The binder covers the C-terminal end of an adhesin from Micromonospora, a surface of short strands and loops with exposed backbone edges and several hydrophobic side chains.

Target: MRKFPPIALALVALALSTTACSGPTSTTTTTRDIPGPATRLEITSSGGDITLVPTTGAMRVTETATYTGKAPHATLDVHDGVVALATAGCGGHHGACGITYRVEIPAGLTIRLASDGGAVHVRGTVAGLDIRSAGGDVAVRLDTAPASLAVDSGGGRTTLHLPPGSYPSPSVSIRTGGGDLDVES

Starting minibinder, 67 residues: GRKIGYTNLDPNSTLEYEEEEDEDDPDRLKLTFRKTYADGSVLEINIILDNAKDDGNPVEITFLPAQ

Modelled complex:
Amino acid sequence: MRKFPPIALALVALALSTTACSGPTSTTTTTRDIPGPATRLEITSSGGDITLVPTTGAMRVTETATYTGKAPHATLDVHDGVVALATAGCGGHHGACGITYRVEIPAGLTIRLASDGGAVHVRGTVAGLDIRSAGGDVAVRLDTAPASLAVDSGGGRTTLHLPPGSYPSPSVSIRTGGGDLDVES
Amino acid sequence: GRKIGYTNLDPNSTLEYEEEEDEDDPDRLKLTFRKTYADGSVLEINIILDNAKDDGNPVEITFLPAQ
């Protein structure tokens, strides 16, 4: 009877040991101030969350990469007032792989966000906003009426808080892909 | 079921809505919410509901007036 419990525990420990050999998870964070005036912001994430918050200063980009094995490529390109952020190198990746974006945005940007399942949160003042989350939840709180707002959540929940103002018609377009929608205005 | 909610935070505005079937896809429904403010300005929200006639995925639409 004393020989059964030790043998069973040893087999369980061995199975856990083989799972633990899958490799460690790494996390790296960088923050960059974007010099010069910006007019457009474009973010293409690979499953990472996107958070935009207002600033009265210059645009500031914070990227947090989380991965096992090979690091994803976080690209940041600035050309003619266009700030383009993209995640590459997560295709076919097993385990953690993605970049979470937090961007402090000056007013008046035209913004396009694409997230492959990550959540999208936007707060502030924008000239235009186009969001495609591919299943991620979307939350938008605007301080002034934008010229355009489009959301395709791909099945995620969408929450909009929209201010009074002079909206061009039509200025707000929503496609939830089966997810809930909640609008306050 | 899928829930579509609109909470009106402005008691001096009016909220209207329309439903329209898509010409090319009868299972797709187009909703329009139109809010008219006291000064006459208008917020128009257009919503596309895929599979709106699927009995397994019913749609609930709720209006909550300002308190």

The binder's first strand pairs with target Leu181, Val183 and Ser185, and its fourth with Val172 and Ile174. All structures and outcomes here are computed predictions, not laboratory measurements. Each round alters the best design so far, and its substitutions are kept only if the prediction improves.

## Round 1: Position 58

What happens on changing binder proline 58 to arginine, in a loop with no stable target contact?

Prediction: Affinity falls sharply. Arg58 only grazes target Ile174, the binder shifts, and its fourth strand loses hold of Val172. Proline's rigidity may help shape this loop.

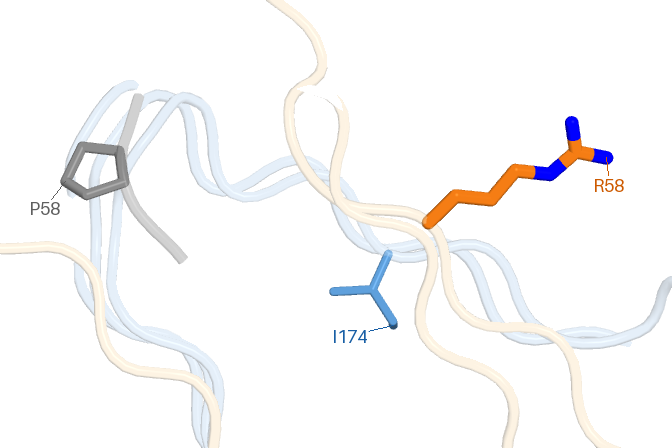
Proline 58 to arginine near target Ile174, with the old binder overlaid on the new pose, the old side chain gray, the new orange and the target blue. Only one of the repeated predictions is pictured each time, with dashes for its possible hydrogen bonds; the text goes by what most predictions agree on, which may be fewer bonds.

## Round 2: Positions 2, 44 and 45

Binder Arg2 rests on target Gly178, Glu44 brushes Pro170 through Val172, and Ile45 packs against Val172. What follows from arginine 2 to glutamine, glutamate 44 to lysine and isoleucine 45 to phenylalanine?

Prediction: This is a much poorer predicted binder. Gln2 gains hydrogen bonds to target Thr176 and Gly179, but positions 44 and 45 disengage and binder Ile47 leaves Ile174. Loosened hydrophobic packing may be the cost.

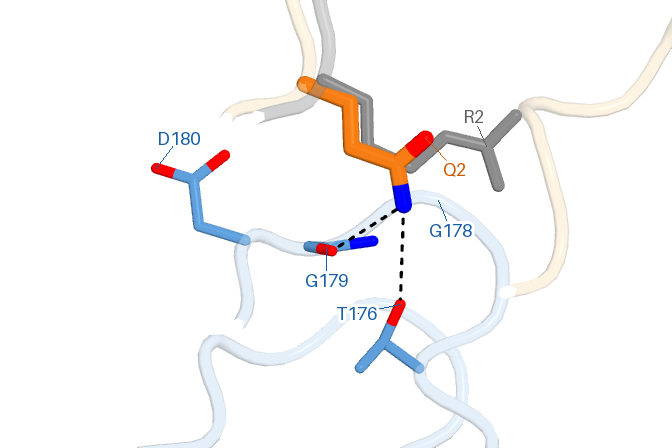
Arginine 2 to glutamine beside target Thr176, Gly178, Gly179 and Asp180.

## Round 3: Positions 6, 9 and 44

Binder Tyr6 packs on target Val183, Leu9 on Glu184, and both hydrogen-bond to Ser185, while Glu44 makes only glancing contact. How do tyrosine 6 to glutamine, leucine 9 to glutamine and glutamate 44 to lysine fare?

Prediction: Modelled affinity drops steeply, and no reliable binding arrangement emerges. Two polar replacements may strip packing from the target's tail, though no single substitution can be blamed.

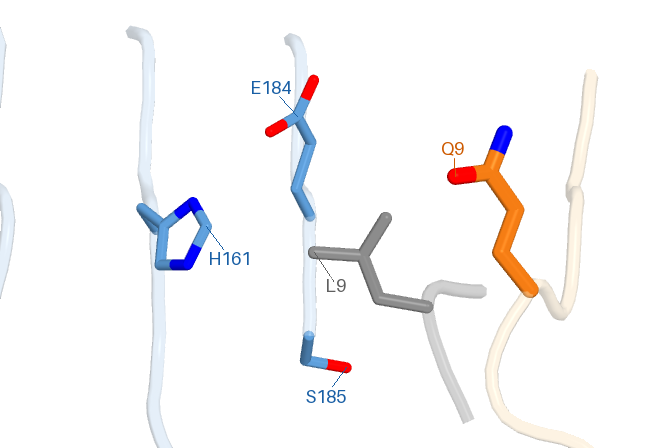
Leucine 9 to glutamine, overlaid on the earlier pose near target His161, Glu184 and Ser185.

## Round 4: Position 46

Binder Asn46 pairs through its backbone with target Val172 and Ile174. What does asparagine 46 to lysine do?

Prediction: It is predicted to weaken binding greatly. Lys46 keeps no lasting target contact. Lysine offers the same backbone groups, so the reason is unclear.

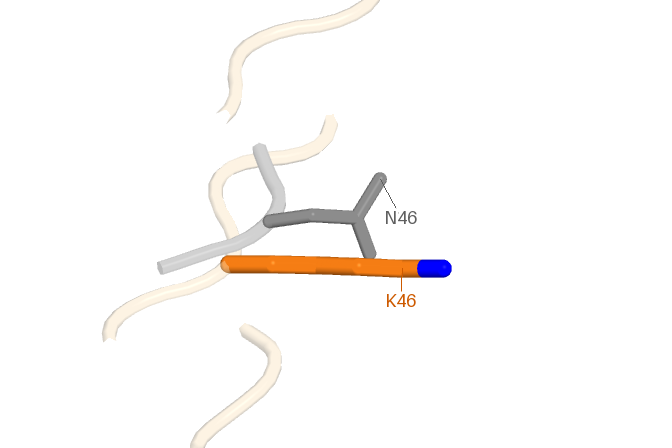
Asparagine 46 to lysine, with the old binder overlaid on the new pose and no target residue close enough to draw.

## Round 5: Position 48

Binder Ile48 pairs with target Ile174 and leans on Arg175. Does isoleucine 48 to valine matter?

Prediction: Affinity is essentially unchanged, so Ile48 stays. Valine preserves both contacts, probably because it is also a branched, strand-favoring residue.

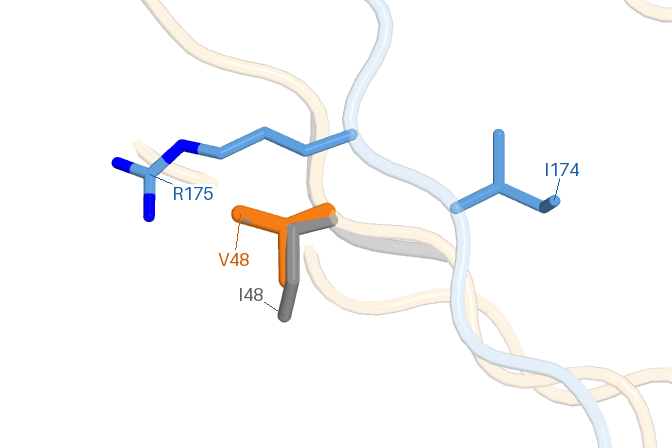
Isoleucine 48 to valine beside target Ile174 and Arg175.

## Round 6: Positions 9, 14 and 46

Binder Leu9 contacts target Glu184 and Ser185, Thr14 has no regular partner, and Asn46 pairs with Val172 and Ile174. What comes of leucine 9 to asparagine, threonine 14 to glutamate and asparagine 46 to lysine?

Prediction: The variant is a far poorer predicted binder and cannot be placed with confidence. Lys46 is already costly alone, and losing leucine's packing may add to that.

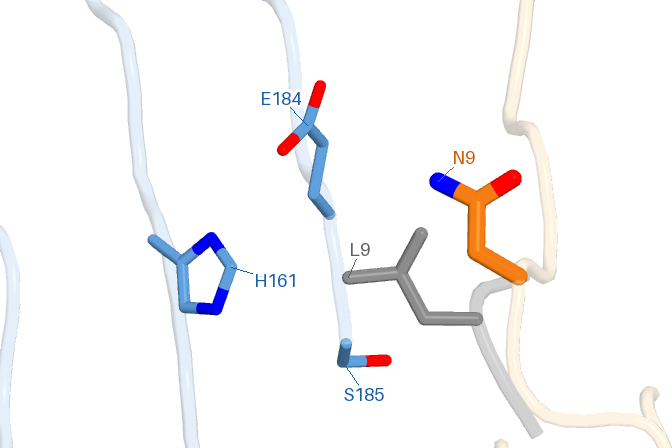
Leucine 9 to asparagine, overlaid on the earlier pose near target His161, Glu184 and Ser185.

## Round 7: Positions 5, 9 and 44

Binder Gly5 pairs with target Leu181 and Val183, Leu9 holds the target's tail, and Glu44 skims Pro170 through Val172. What about glycine 5 to aspartate, leucine 9 to phenylalanine and glutamate 44 to leucine?

Prediction: Expected affinity plunges, and the binder's placement is uncertain. One possibility is that Asp5 crowds the paired strands and repels target Asp182.

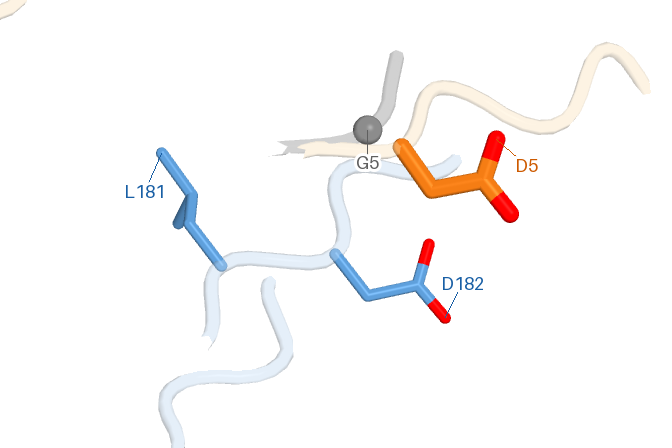
Glycine 5 to aspartate near target Leu181 and Asp182.

## Round 8: Positions 46, 58 and 60

Binder Asn46 pairs with target Val172 and Ile174, while Pro58 and Glu60 lack stable target contacts. What results from asparagine 46 to lysine, proline 58 to arginine and glutamate 60 to arginine?

Prediction: Affinity rises, and this becomes the best design so far. Lys46 keeps the pairing and packs on target Pro170. Binder Ile48 and Asp50 extend the pairing to Thr176, and Asn51 hydrogen-bonds to the Gly177 backbone, which plausibly explains the gain.

Neither new arginine holds the target. Lys46 and Arg58 each do badly alone and Arg60 is never tested alone, so the credit belongs to the combination.

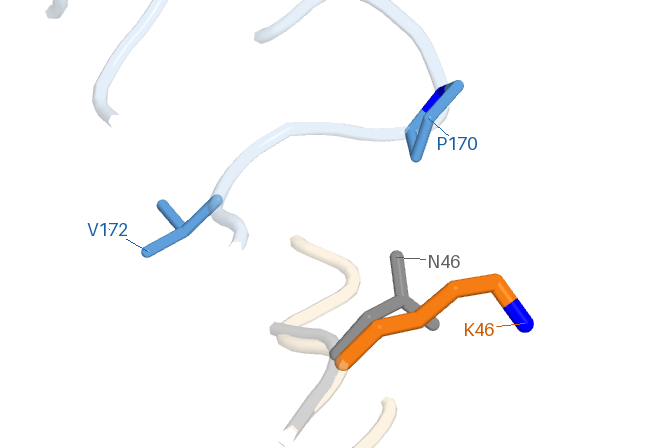
Asparagine 46 to lysine beside target Pro170 and Val172.

## Round 9: Positions 2, 5 and 44

Binder Arg2 covers target Gly178 and Gly179, Gly5 pairs with Leu181 and Val183, and Glu44 brushes Ser169 through Val172. How do arginine 2 to leucine, glycine 5 to serine and glutamate 44 to lysine compare?

Prediction: They are predicted to weaken binding severely, leaving no dependable pose. Position 5 may lack room for a side chain, but the three effects cannot be separated.

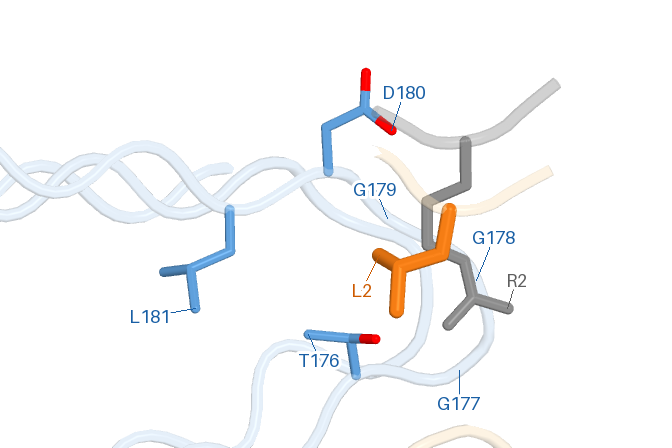
Arginine 2 to leucine near target Thr176 through Leu181.

## Round 10: Positions 8, 35 and 50

Binder Asn8 grazes target Ser185, Lys35 hydrogen-bonds to it, and Asp50 forms a salt bridge with Arg175 and pairs with Thr176. What follows from asparagine 8 to valine, lysine 35 to alanine and aspartate 50 to glutamate?

Prediction: Affinity falls. Val8 and Ala35 lose touch with the target, and Glu50 keeps the salt bridge but not the pairing. The binder shifts, and its Lys3 releases target Asp180 and Leu181. Lost hydrogen bonds probably outweigh the new contacts elsewhere.

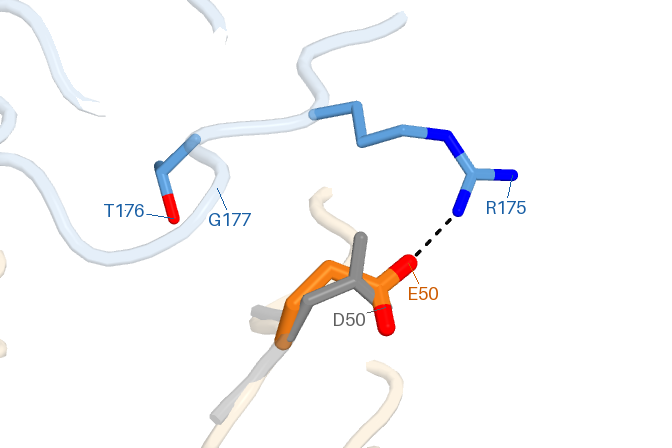
Aspartate 50 to glutamate beside target Arg175, Thr176 and Gly177.

## Round 11: Positions 2, 3 and 28

Binder Arg2 lies on target Gly178 and Gly179, Lys3 bonds to Asp180 and Leu181, and Arg28 sits near the like-charged Arg175. What do arginine 2 to tyrosine, lysine 3 to glutamate and arginine 28 to glutamate do?

Prediction: The result is a much poorer predicted binder. The pose changes, with Tyr2 and Glu3 meeting the target's N-terminal residues, and Glu28 finds no partner. Glu3 may sit poorly beside the acidic Asp180, although its backbone bonds survive.

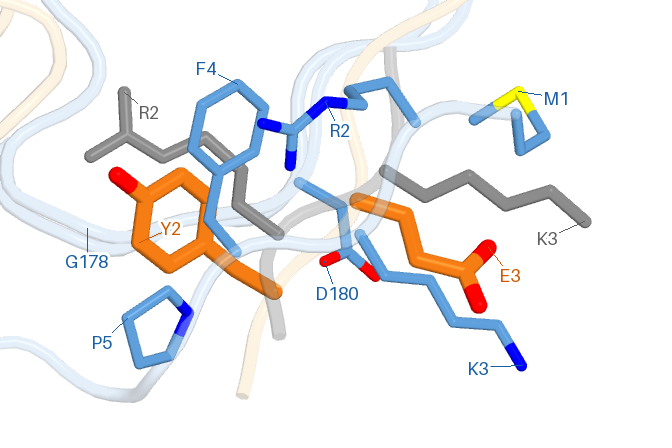
Arginine 2 to tyrosine and lysine 3 to glutamate, with target Met1 through Pro5, Gly178 and Asp180.

## Round 12: Position 6

Binder Tyr6 packs on target Val183 and Ser185 and hydrogen-bonds to the latter. What is the effect of tyrosine 6 to phenylalanine?

Prediction: Computed affinity falls a long way. The ring still packs, but the hydrogen bond disappears and the binder shifts, its fourth strand losing Val172. Only a hydroxyl is removed, suggesting that it helps fix the binder's position.

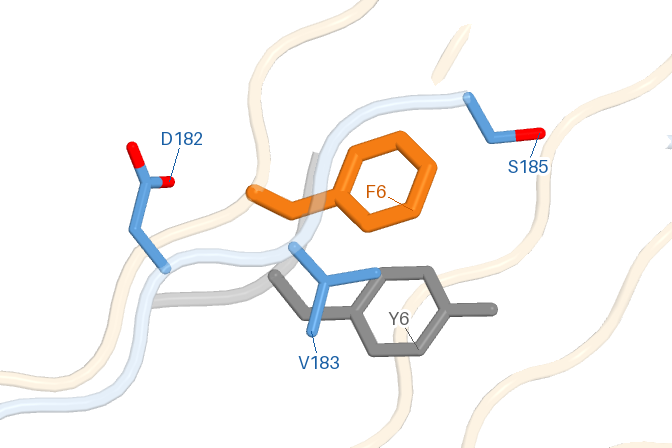
Tyrosine 6 to phenylalanine beside target Asp182, Val183 and Ser185.

## Round 13: Positions 37, 48 and 49

Binder Tyr37 skims the target loop around Pro164, Ile48 contacts Ile174 through Thr176, and Leu49 grazes Thr176. How do tyrosine 37 to histidine, isoleucine 48 to valine and leucine 49 to methionine fare?

Prediction: A large drop in affinity is expected. His37 brushes only Gly165, Val48 and Met49 retain their contacts, and binder Asp50 and Asn51 lose their bonds to Thr176 and Gly177. Val48 is neutral in the starting design, so the other two substitutions are likelier causes.

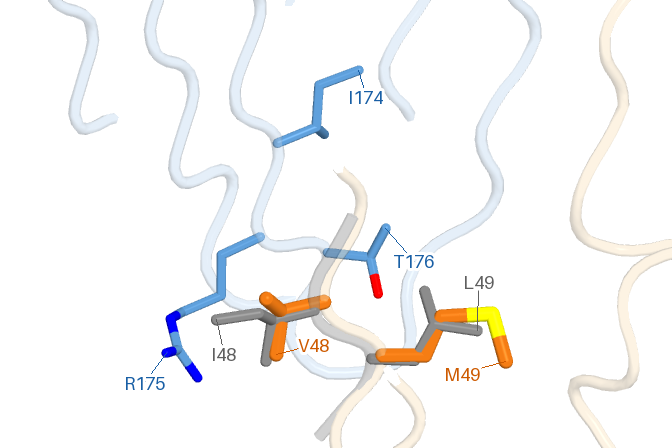
Isoleucine 48 to valine and leucine 49 to methionine near target Ile174, Arg175 and Thr176.

## Round 14: Position 61

Binder Ile61, in the fifth strand, has no stable target contact. What happens with isoleucine 61 to valine?

Prediction: This is predicted to strengthen binding, and it joins the best design so far. Val61 also stays clear of the target, so direct contacts do not explain the gain. Packing within the binder might.

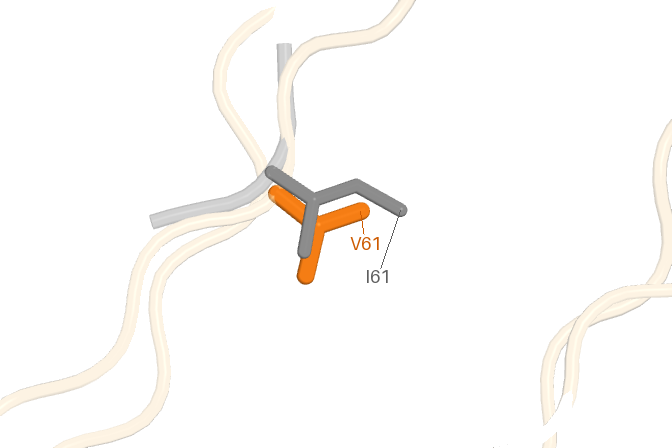
Isoleucine 61 to valine, with no target residue close enough to draw.

## Round 15: Position 2

Binder Arg2 lies over target Gly178 and Gly179 and hydrogen-bonds to the Gly177 backbone. What does arginine 2 to phenylalanine bring?

Prediction: It makes a poorer predicted binder. Phe2 packs along target Thr176 through Gly178 but loses the hydrogen bond. This glycine-rich turn exposes backbone carbonyls, which may suit arginine's long, hydrogen-bonding side chain.

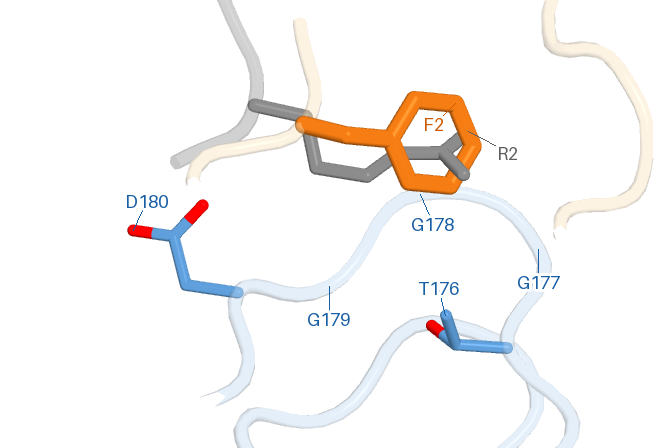
Arginine 2 to phenylalanine beside target Thr176 through Asp180.

## Round 16: Position 64

Binder Leu64, in the fifth strand, has no regular target partner. What comes of leucine 64 to asparagine?

Prediction: Affinity falls steeply. Asn64 finds no partner either, yet the binder shifts, losing packing on target Gly179 and Ser185. Asparagine favors strands less than leucine and may unsettle the binder's sheet.

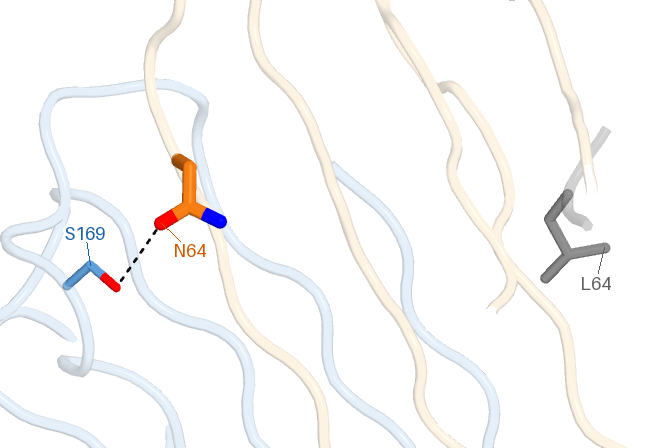
Leucine 64 to asparagine near target Ser169, with the old binder overlaid on the new pose.

## What this target wants

The best design overall carries asparagine 46 to lysine, proline 58 to arginine, glutamate 60 to arginine and isoleucine 61 to valine. It is a better predicted binder than the start, with a confidently modelled interface.

Final sequence: GRKIGYTNLDPNSTLEYEEEEDEDDPDRLKLTFRKTYADGSVLEIKIILDNAKDDGNRVRVTFLPAQ

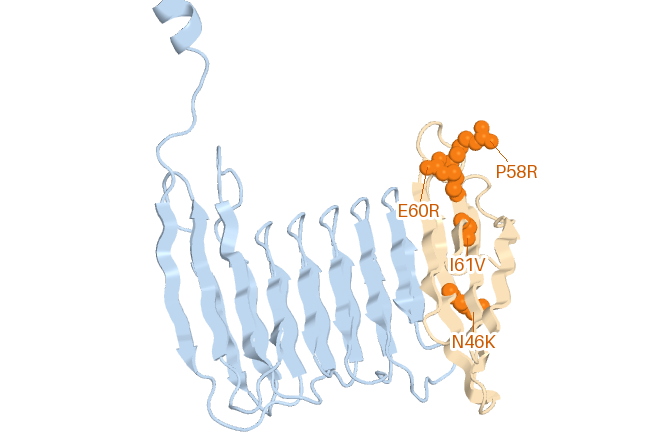
The final complex, with the target pale blue, the binder pale orange and the substituted side chains as orange spheres.

The predictions favor backbone pairing along two target edges: binder Lys3, Gly5, Thr7 and Leu9 with Leu181 through Ser185, and Lys46, Ile48 and Asp50 with Val172 through Thr176. Hydrophobic binder residues Ile4, Leu43, Ile45 and Ile47 cover target Leu181, Tyr167, Val172 and Ile174. Position 48 accepts isoleucine or valine in the starting design.

The favored polar anchors on the binder are Arg2 at the glycine-rich turn, Tyr6 and Lys35 at Ser185, and Asp50 at Arg175. The predictions argue against removing the Tyr6 hydroxyl, putting phenylalanine at 2 or asparagine at 64, and adding Lys46 or Arg58 alone. They also favor keeping Gly5, Leu9 and Glu44, though these are only ever replaced alongside other residues.